Student: What surface does this minibinder cover on its target, a DUF1573 domain-containing protein from Bacteroidota? Here are the sequences.

Target: MFLAAMTIQAQDKPATPHDSIVFAATTHDYGTIVQASDGSCVFAFTNKGKAPIVLNDVKASCGCTVPEWTRTPVAPGEKGSIKVTYNTNNIGAFTKSITVNSNAVNSPLVLIIKGTVTAKQ

Starting binder: SLSFLRELFRSGKLTPAEAFDLAYDEAVDRGDYEEFEEVMREYFRENGLEQVLQPIDDVEDNFEEEARERAARRQ

In silico complex, binder last:
């Protein structure tokens, strides 16, 4: 007697998504800050996958935004970071994006920084 | 309109952030968030980048302020 055959066949579609690179937040809002103030922020991530994560490239959309990122492999369960520095000599409201390329199954990702820079008094 | 960006995006030479920022900047100059949203959702879907759709929604509040600032600066 056969057990009821599984009606679900193996399908030729992607494995169940395992978001392996997981950011605590993907948008940073500086709010209102004064010209020439510190424009840095940190996007922290955790490797929730089963293999090391390598950030292959982190590229900002403009030269006004400079990324620095974890260059070594990030082991499962461990944390890495991307530090982003905006040039706060640029007065006015801004929105800038950063592309994060990695070996994670949910790559690429886009991070956003936004805010408003006001002139010094 | 932003339709000229569709040809540029299909060239495959831009990263997702470059495409996003270019479309955003052009749309802010024109004051047309709705067309920005349409063009970017199309781009991300055509390229299998559904994980990038959330940033489109996240920027709407700043869009209005940036568009206002650019219009005022031209005066």
């Amino acid at each position: 007697m056969f057990l009821a055959a599984m009606t679900i066949q193996a399908q030729d579609k992607p494995a169940t998504p395992h978001d392996s690179i997981v950011f605590a937040a993907t948008t940073h809002d500086y709010g209102t800050i004064v010209q020439a103030s510190d424009g840095s922020c940190v996007f922290a991530f955790t490797n929730k996958g089963k293999a090391p994560i390598v950030l292959n490239d982190v590229k900002a959309s403009c030269g006004c935004t400079v990324p620095e990122w974890t260059r070594t492999p990030v082991a499962p369960g461990e944390k890495g970071s991307i530090k982003v520095t905006y040039n706060t000599n640029n007065i006015g409201a801004f929105t800038k994006s950063i592309t994060v390329n990695s070996n994670a199954v949910n790559s690429p990702l886009v991070l956003i920084i936004k805010g408003t820079v006001t002139a010094k008094q | 309109s932003l339709s000229f960006l569709r040809e540029l995006f299909r060239s495959g030479k831009l990263t997702p952030a470059e495409a996003f920022d270019l479309a955003y900047d052009e749309a802010v100059d024109r004051g047309d968030y709705e067309e920005f949203e349409e063009v970017m959702r199309e781009y991300f879907r055509e390229n299998g980048l559904e994980q990038v759709l959330q940033p489109i929604d996240d920027v709407e509040d700043n869009f209005e302020e940036e568009a206002r600032e650019r219009a005022a600066r031209r005066q």

Tutor: It covers mostly strands, especially the target's Ala93 to Thr99 and Leu109 to Gly115, plus neighbouring loops. Serines, threonines and lysines mix there with hydrophobic residues such as Val110 and Ile112, and the binder meets them with its second and fourth helices. Every structure here, and every gain, loss or lack of change, is computed rather than measured.

Student: Each round alters the best binder so far, which we call the reference. What happens with glutamine in place of Asp21 and tyrosine in place of Asp58?

Tutor: Computed binding goes down sharply, so the starting design remains the reference. Asp21, in the second helix, hydrogen-bonds to the target's Ser61 and Ser97, and Asp58, in the fourth, to its Thr27. The variant has no reliable placement. Longer side chains may overshoot these hydroxyls, but either substitution could be responsible.

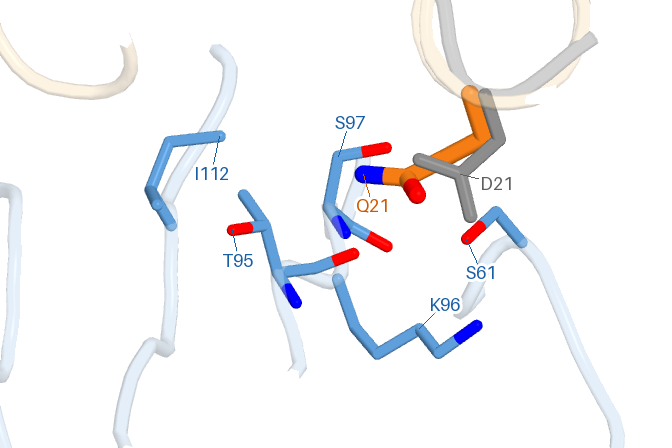
Glutamine in place of Asp21, overlaid on the earlier pose near Ser61 and Ser97, with the old side chain gray, the new one orange and target residues blue. These views use one predicted model apiece and draw its polar contacts as dashes; the discussion ignores those that don't recur across predictions.

Student: What about arginine in place of Glu65?

Tutor: That is predicted to be helpful, and it becomes the reference. Both side chains rest against the target's Ala93 from the fourth helix, while the binder's Asn62 gains a hydrogen bond to target Thr95. Arginine may settle this acidic stretch of helix, though its own contact doesn't explain the gain.

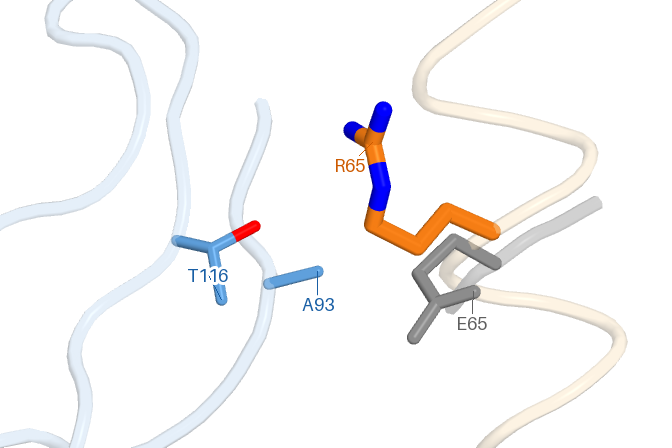
Arginine in place of Glu65, with target Ala93 and Thr116.

Student: And phenylalanine in place of Ala17?

Tutor: Computed binding goes far down, and the model cannot place the binder with confidence. Ala17, in the second helix, nestles against the target's Ser97, Ile98 and Thr99, with backbone hydrogen bonds to the serine and threonine. Such a close approach probably leaves no room for a ring.

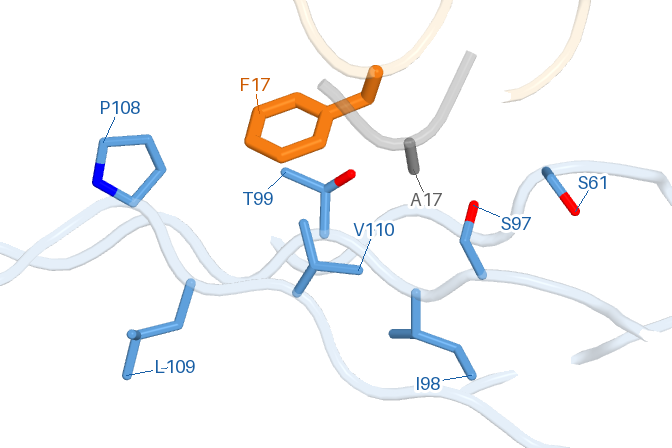
Phenylalanine in place of Ala17, with target Ser97, Ile98 and Thr99.

Student: Suppose we put tyrosine in place of Asp61 and isoleucine in place of Glu69.

Tutor: The pair is predicted to be very harmful, leaving the pose uncertain. In the fourth helix, Asp61 forms a salt bridge with target Lys114, despite the like charge of target Asp29 nearby. Glu69 hydrogen-bonds to the backbone of target Ala93. Tyrosine lacks the charge and isoleucine the polar tip, so either loss might matter.

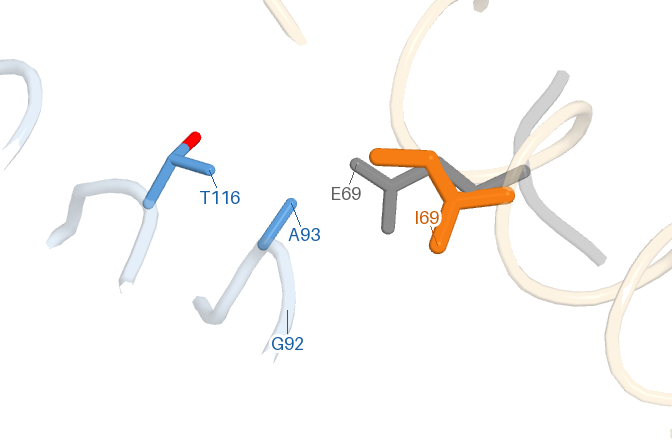
Isoleucine in place of Glu69, overlaid on the earlier pose near target Gly92 and Ala93.

Student: How do phenylalanine in place of Tyr24 and glutamine in place of Glu66 fare?

Tutor: Computed binding goes down steeply, and no dependable complex emerges. Tyr24 from the second helix and Glu66 from the fourth both hydrogen-bond to the target's Thr95, with Glu66 also reaching its backbone. Phenylalanine lacks the hydroxyl, and glutamine turns an accepting oxygen into a donor group. That network seems sensitive even to modest changes.

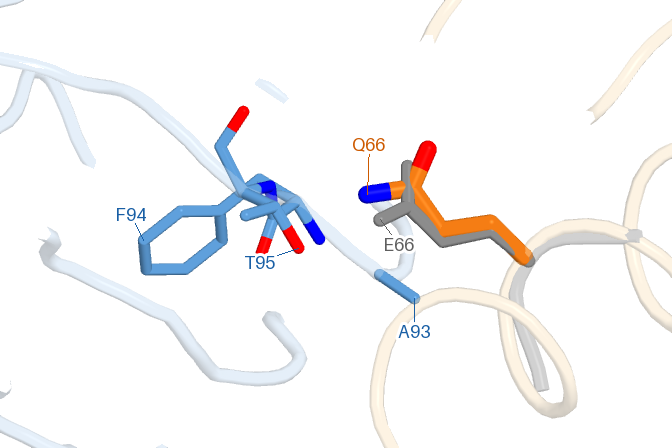
Glutamine in place of Glu66, overlaid on the earlier pose near target Ala93, Phe94 and Thr95.

Student: What comes of glutamate in place of Gln51 with leucine in place of Val52?

Tutor: Together they are predicted to be strongly harmful, with no clear docking position. Early in the fourth helix, Gln51 hydrogen-bonds to the backbone of target Asn106 and Pro108, and Val52 touches target Val110. Glutamate cannot donate to backbone carbonyls, and leucine may fit differently, but their effects aren't separated.

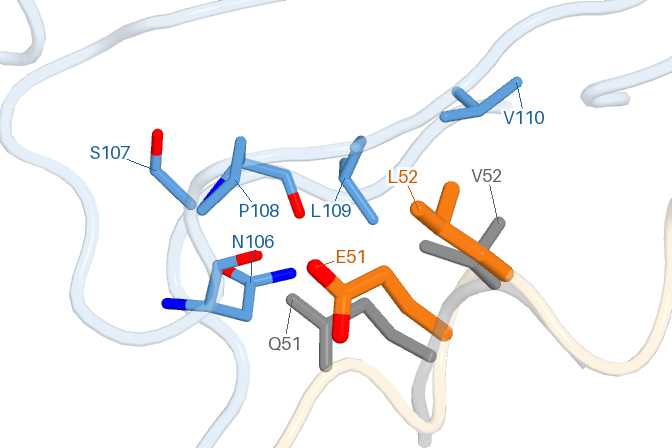
Glutamate in place of Gln51 and leucine in place of Val52, overlaid on the earlier pose near target Asn106 to Val110.

Student: Now take tyrosine in place of Asp61 with leucine in place of Asn62.

Tutor: Again computed binding goes down a long way, and the arrangement is unresolved. Asn62 hydrogen-bonds to target Thr95 and the backbone of target Phe94, which leucine's side chain cannot do. Tyrosine also removes the salt bridge at 61, so leucine can't be blamed alone.

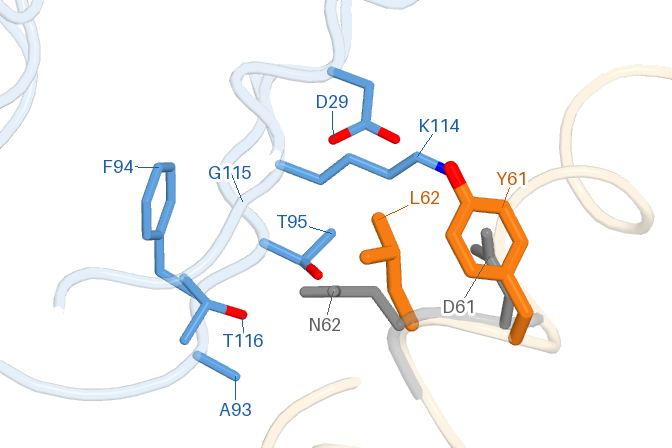
Tyrosine in place of Asp61 and leucine in place of Asn62, overlaid on the earlier pose near target Phe94, Thr95 and Lys114.

Student: And leucine in place of Asn62 with valine in place of Glu66?

Tutor: This is predicted to be severely harmful and gives no trustworthy pose. The original residues, a helical turn apart, both bond to the target's Phe94–Thr95 stretch. Hydrocarbon side chains would probably cover its polar groups without satisfying them.

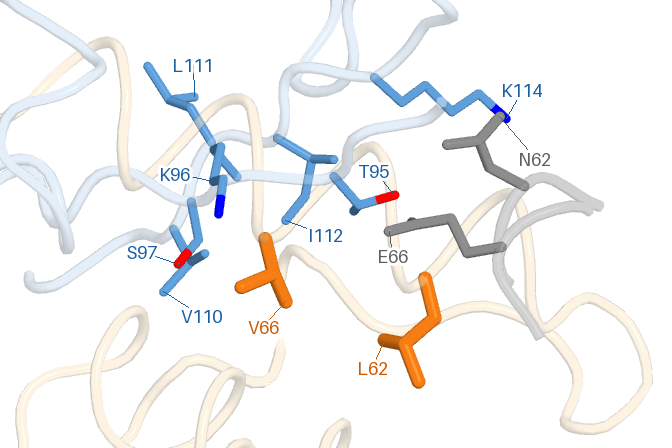
Leucine in place of Asn62 and valine in place of Glu66, overlaid on the earlier pose near target Thr95 and Lys114.

Student: What about aspartate in place of Ala17 and lysine in place of Glu69?

Tutor: Computed binding goes down heavily, and the binder's position becomes doubtful. Aspartate would push bulk and charge into alanine's snug site, while lysine cannot accept a hydrogen bond from the backbone of target Ala93. Either could account for it.

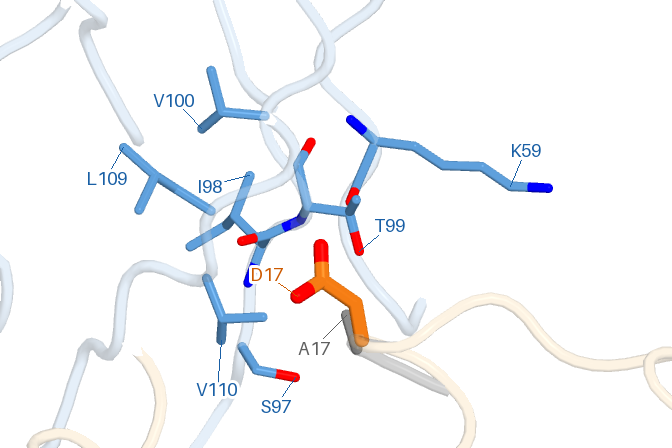
Aspartate in place of Ala17, overlaid on the earlier pose near target Ser97, Ile98 and Thr99.

Student: What does glutamine in place of Pro55 do?

Tutor: It is predicted to be very harmful here. Pro55, in the fourth helix, lies against the target's Ile112. The variant has no convincing pose, so there are no new contacts to explain the drop.

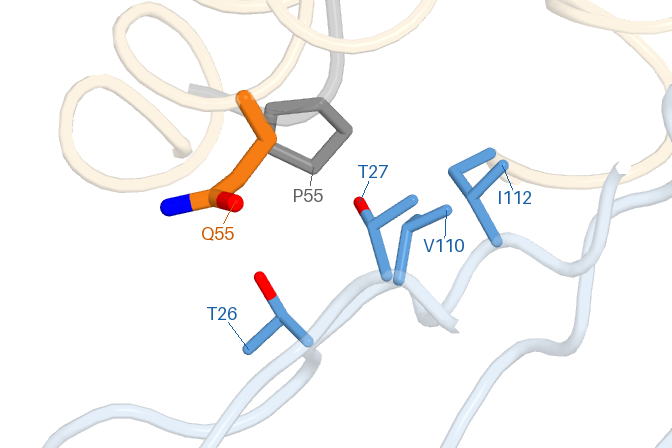
Glutamine in place of Pro55, overlaid on the earlier pose near target Thr26, Val110 and Ile112.

Student: And glutamine in place of Val59?

Tutor: Computed binding goes down greatly, without a settled complex. Val59 sits a turn further along, against the target's Thr95 and Ile112. A compact hydrophobic side chain probably suits that space better than a longer, polar one.

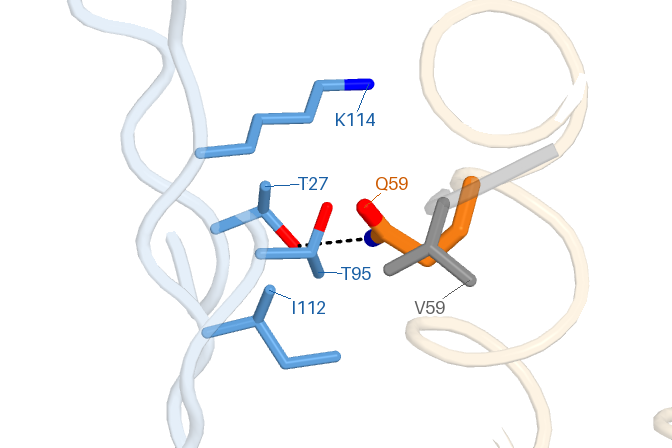
Glutamine in place of Val59, with target Thr95 and Ile112.

Student: How about tryptophan in place of Gln51 and valine in place of Glu66?

Tutor: The combination is predicted to be highly harmful, and its placement is unreliable. Tryptophan replaces the amide that bonds to the backbone at target Asn106 and Pro108, and valine gives up the bonds to target Thr95. Both ends of the helix may lose their hold.

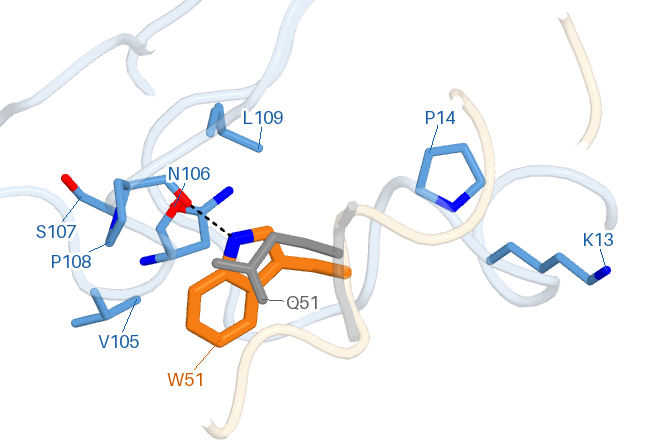
Tryptophan in place of Gln51, with target Asn106, Pro108 and Leu109.

Student: What happens with aspartate in place of Thr15 and glutamine in place of Pro55?

Tutor: Computed binding goes up a great deal, and this becomes the reference. Thr15, in the loop before the second helix, only grazes target Thr99. Aspartate presses against it and forms a salt bridge with target Lys59. Gln55 keeps the contact with target Ile112 and adds hydrogen bonds to the backbone of target Thr26 and Val110, although the binder's Gln51 and Val59 give up some contact.

Since the same glutamine fares badly without it, Asp15 makes the difference, perhaps by securing a pose in which glutamine can bond. Its effect alone is untested.

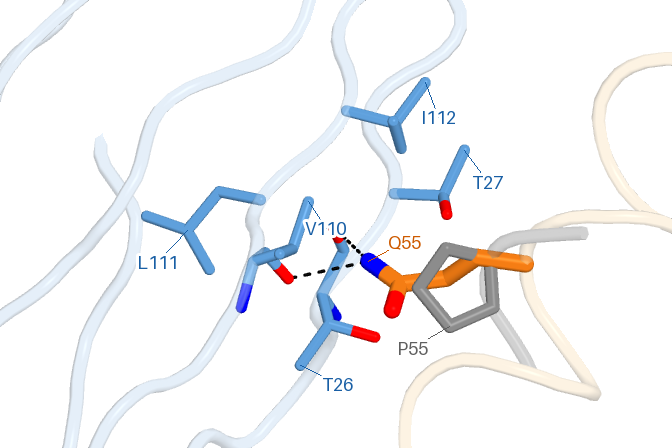
Glutamine in place of Pro55, with target Thr26, Val110 and Ile112.

Student: From there, what about glutamate in place of Pro16 and glycine in place of Ala17?

Tutor: They are predicted to be very harmful, with no well-defined pose. Pro16 leans on the target's Thr99 at the start of the second helix. Losing its rigid ring and alanine's methyl could loosen both the helix and its fit.

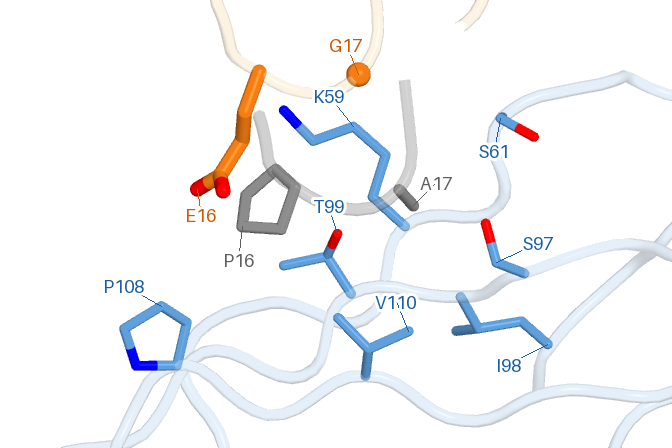
Glutamate in place of Pro16 and glycine in place of Ala17, overlaid on the earlier pose near target Ser97 and Thr99.

Student: And just isoleucine in place of Pro16?

Tutor: Computed binding goes down sharply here too, and the docking is uncertain. Isoleucine is hydrophobic, so proline's shape or backbone restraint beside target Thr99 is probably what matters.

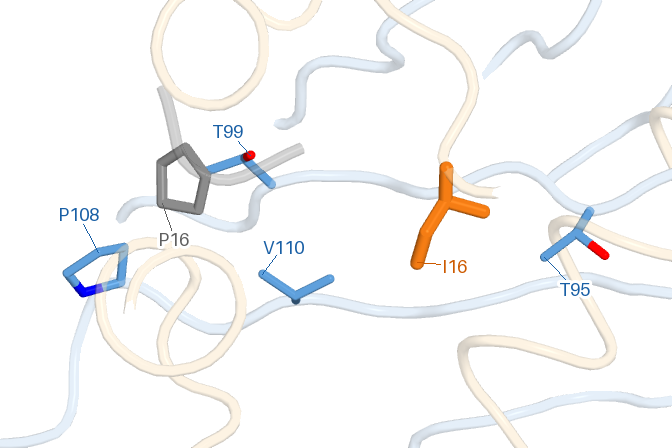
Isoleucine in place of Pro16, overlaid on the earlier pose near target Thr99 and Pro108.

Student: Consider isoleucine in place of Phe20 with glutamate in place of Asp61.

Tutor: That is predicted to be strongly harmful and yields no credible placement. Phe20 reaches from the second helix to target Ile112, which isoleucine may be too short to do. Glutamate keeps the charge but could misalign the bridge to target Lys114. Neither substitution is tested alone.

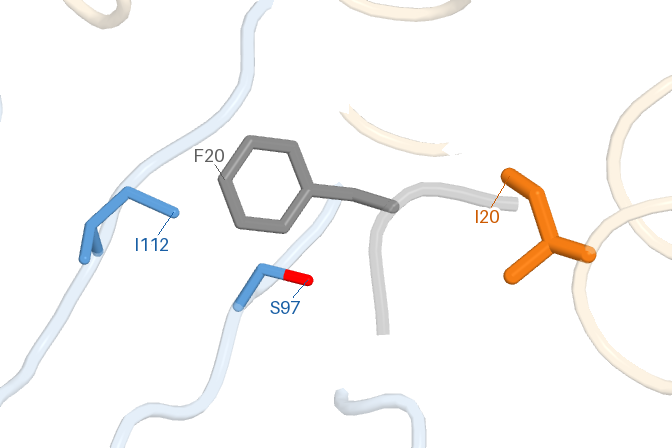
Isoleucine in place of Phe20, overlaid on the earlier pose near target Ser97 and Ile112.

Student: What about aspartate in place of Asn62 and tyrosine in place of Glu69?

Tutor: Computed binding goes far down. Asp62 gains a salt bridge to target Lys114 but loses asparagine's hydrogen bonds to target Thr95 and the backbone of Phe94 and Gly115. Tyr69 makes no lasting contact, whereas glutamate bonds to target Ala93. The binder's Ala17 also loses its bond to target Ser97. New charge pairs, including one from the binder's Glu18 to target Lys59, apparently cannot compensate.

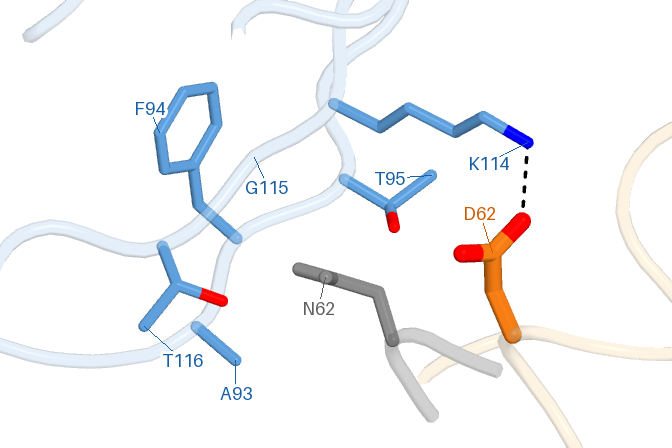
Aspartate in place of Asn62, with target Phe94, Thr95, Lys114 and Gly115.

Student: And asparagine in place of Val52 with phenylalanine in place of Leu53?

Tutor: These are predicted to be helpful, and the reference takes both. Asn52 keeps valine's contact with target Val110, touches Leu109, and hydrogen-bonds to the target backbone at Pro108 and Val110. Neither residue at 53 holds a steady target contact, so phenylalanine might act within the binder. The binder's Phe44 now touches target Val110, while Gln55 loses its bond to the backbone of target Thr26. The amide plausibly suits exposed backbone, but the credit belongs to the pair.

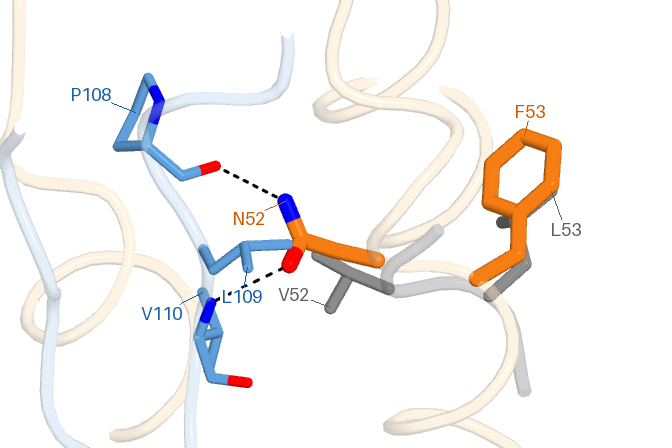
Asparagine in place of Val52 and phenylalanine in place of Leu53, with target Pro108, Leu109 and Val110.

Student: What does histidine in place of Asn62 do?

Tutor: It sends computed binding down steeply. Histidine keeps the backbone bonds to target Phe94 and Gly115 but loses the bond to Thr95. Despite some gains elsewhere, the binder's Ala17, Phe44 and Asn52 lose contacts too. The larger ring may shift the whole binder.

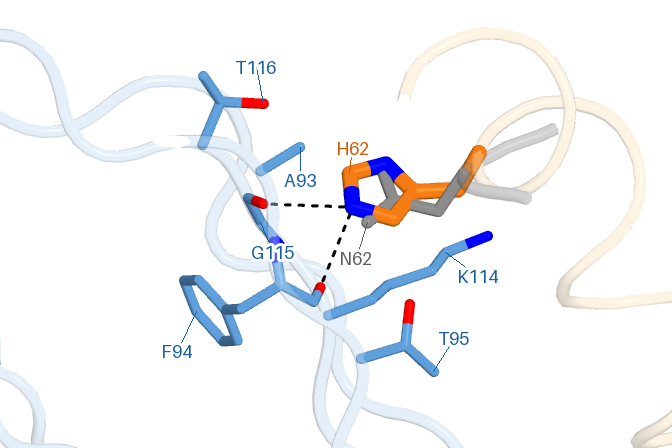
Histidine in place of Asn62, with target Phe94, Thr95, Lys114 and Gly115.

Student: Which design comes out best?

Tutor: The one carrying Asp15, Asn52, Phe53, Gln55 and Arg65. Its computed binding is far above the start's, and its interface is confidently modelled.

Final binder: SLSFLRELFRSGKLDPAEAFDLAYDEAVDRGDYEEFEEVMREYFRENGLEQNFQQIDDVEDNFEREARERAARRQ

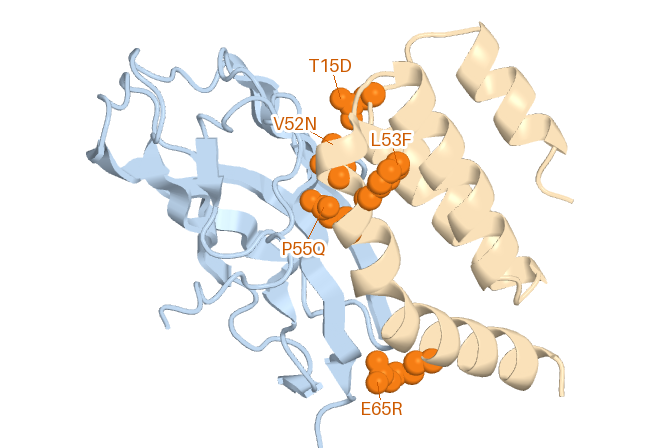
The final complex, with the target pale blue, the binder pale orange and side chains that differ from the start as orange spheres.

Student: So what does this target want from a binder?

Tutor: The predictions favor a close fit around target Ser97 to Thr99, using the binder's Pro16 and small Ala17. Beside them they favor Asp15, which in the final model hydrogen-bonds to target Thr99 rather than bridging to Lys59. Target Ile112 takes hydrophobic contact from the binder's Phe20 and Val59.

Around that center, they favor polar groups of the right reach. Binder amides at 51, 52 and 62 meet target backbone, as does Gln55, which is favored only alongside Asp15. The binder's Tyr24, Asn62 and Glu66 converge on target Thr95, and Arg65 and Glu69 lie over target Ala93. Binder aspartates 21, 58 and 61 serve the target's serines, Thr27 and Lys114 respectively, though they are tested only in paired substitutions.

The predictions argue against bulk at binder position 17, a long polar side chain at 59, replacing Pro16 or Asn62, and trading hydrogen-bonding side chains for hydrophobic ones.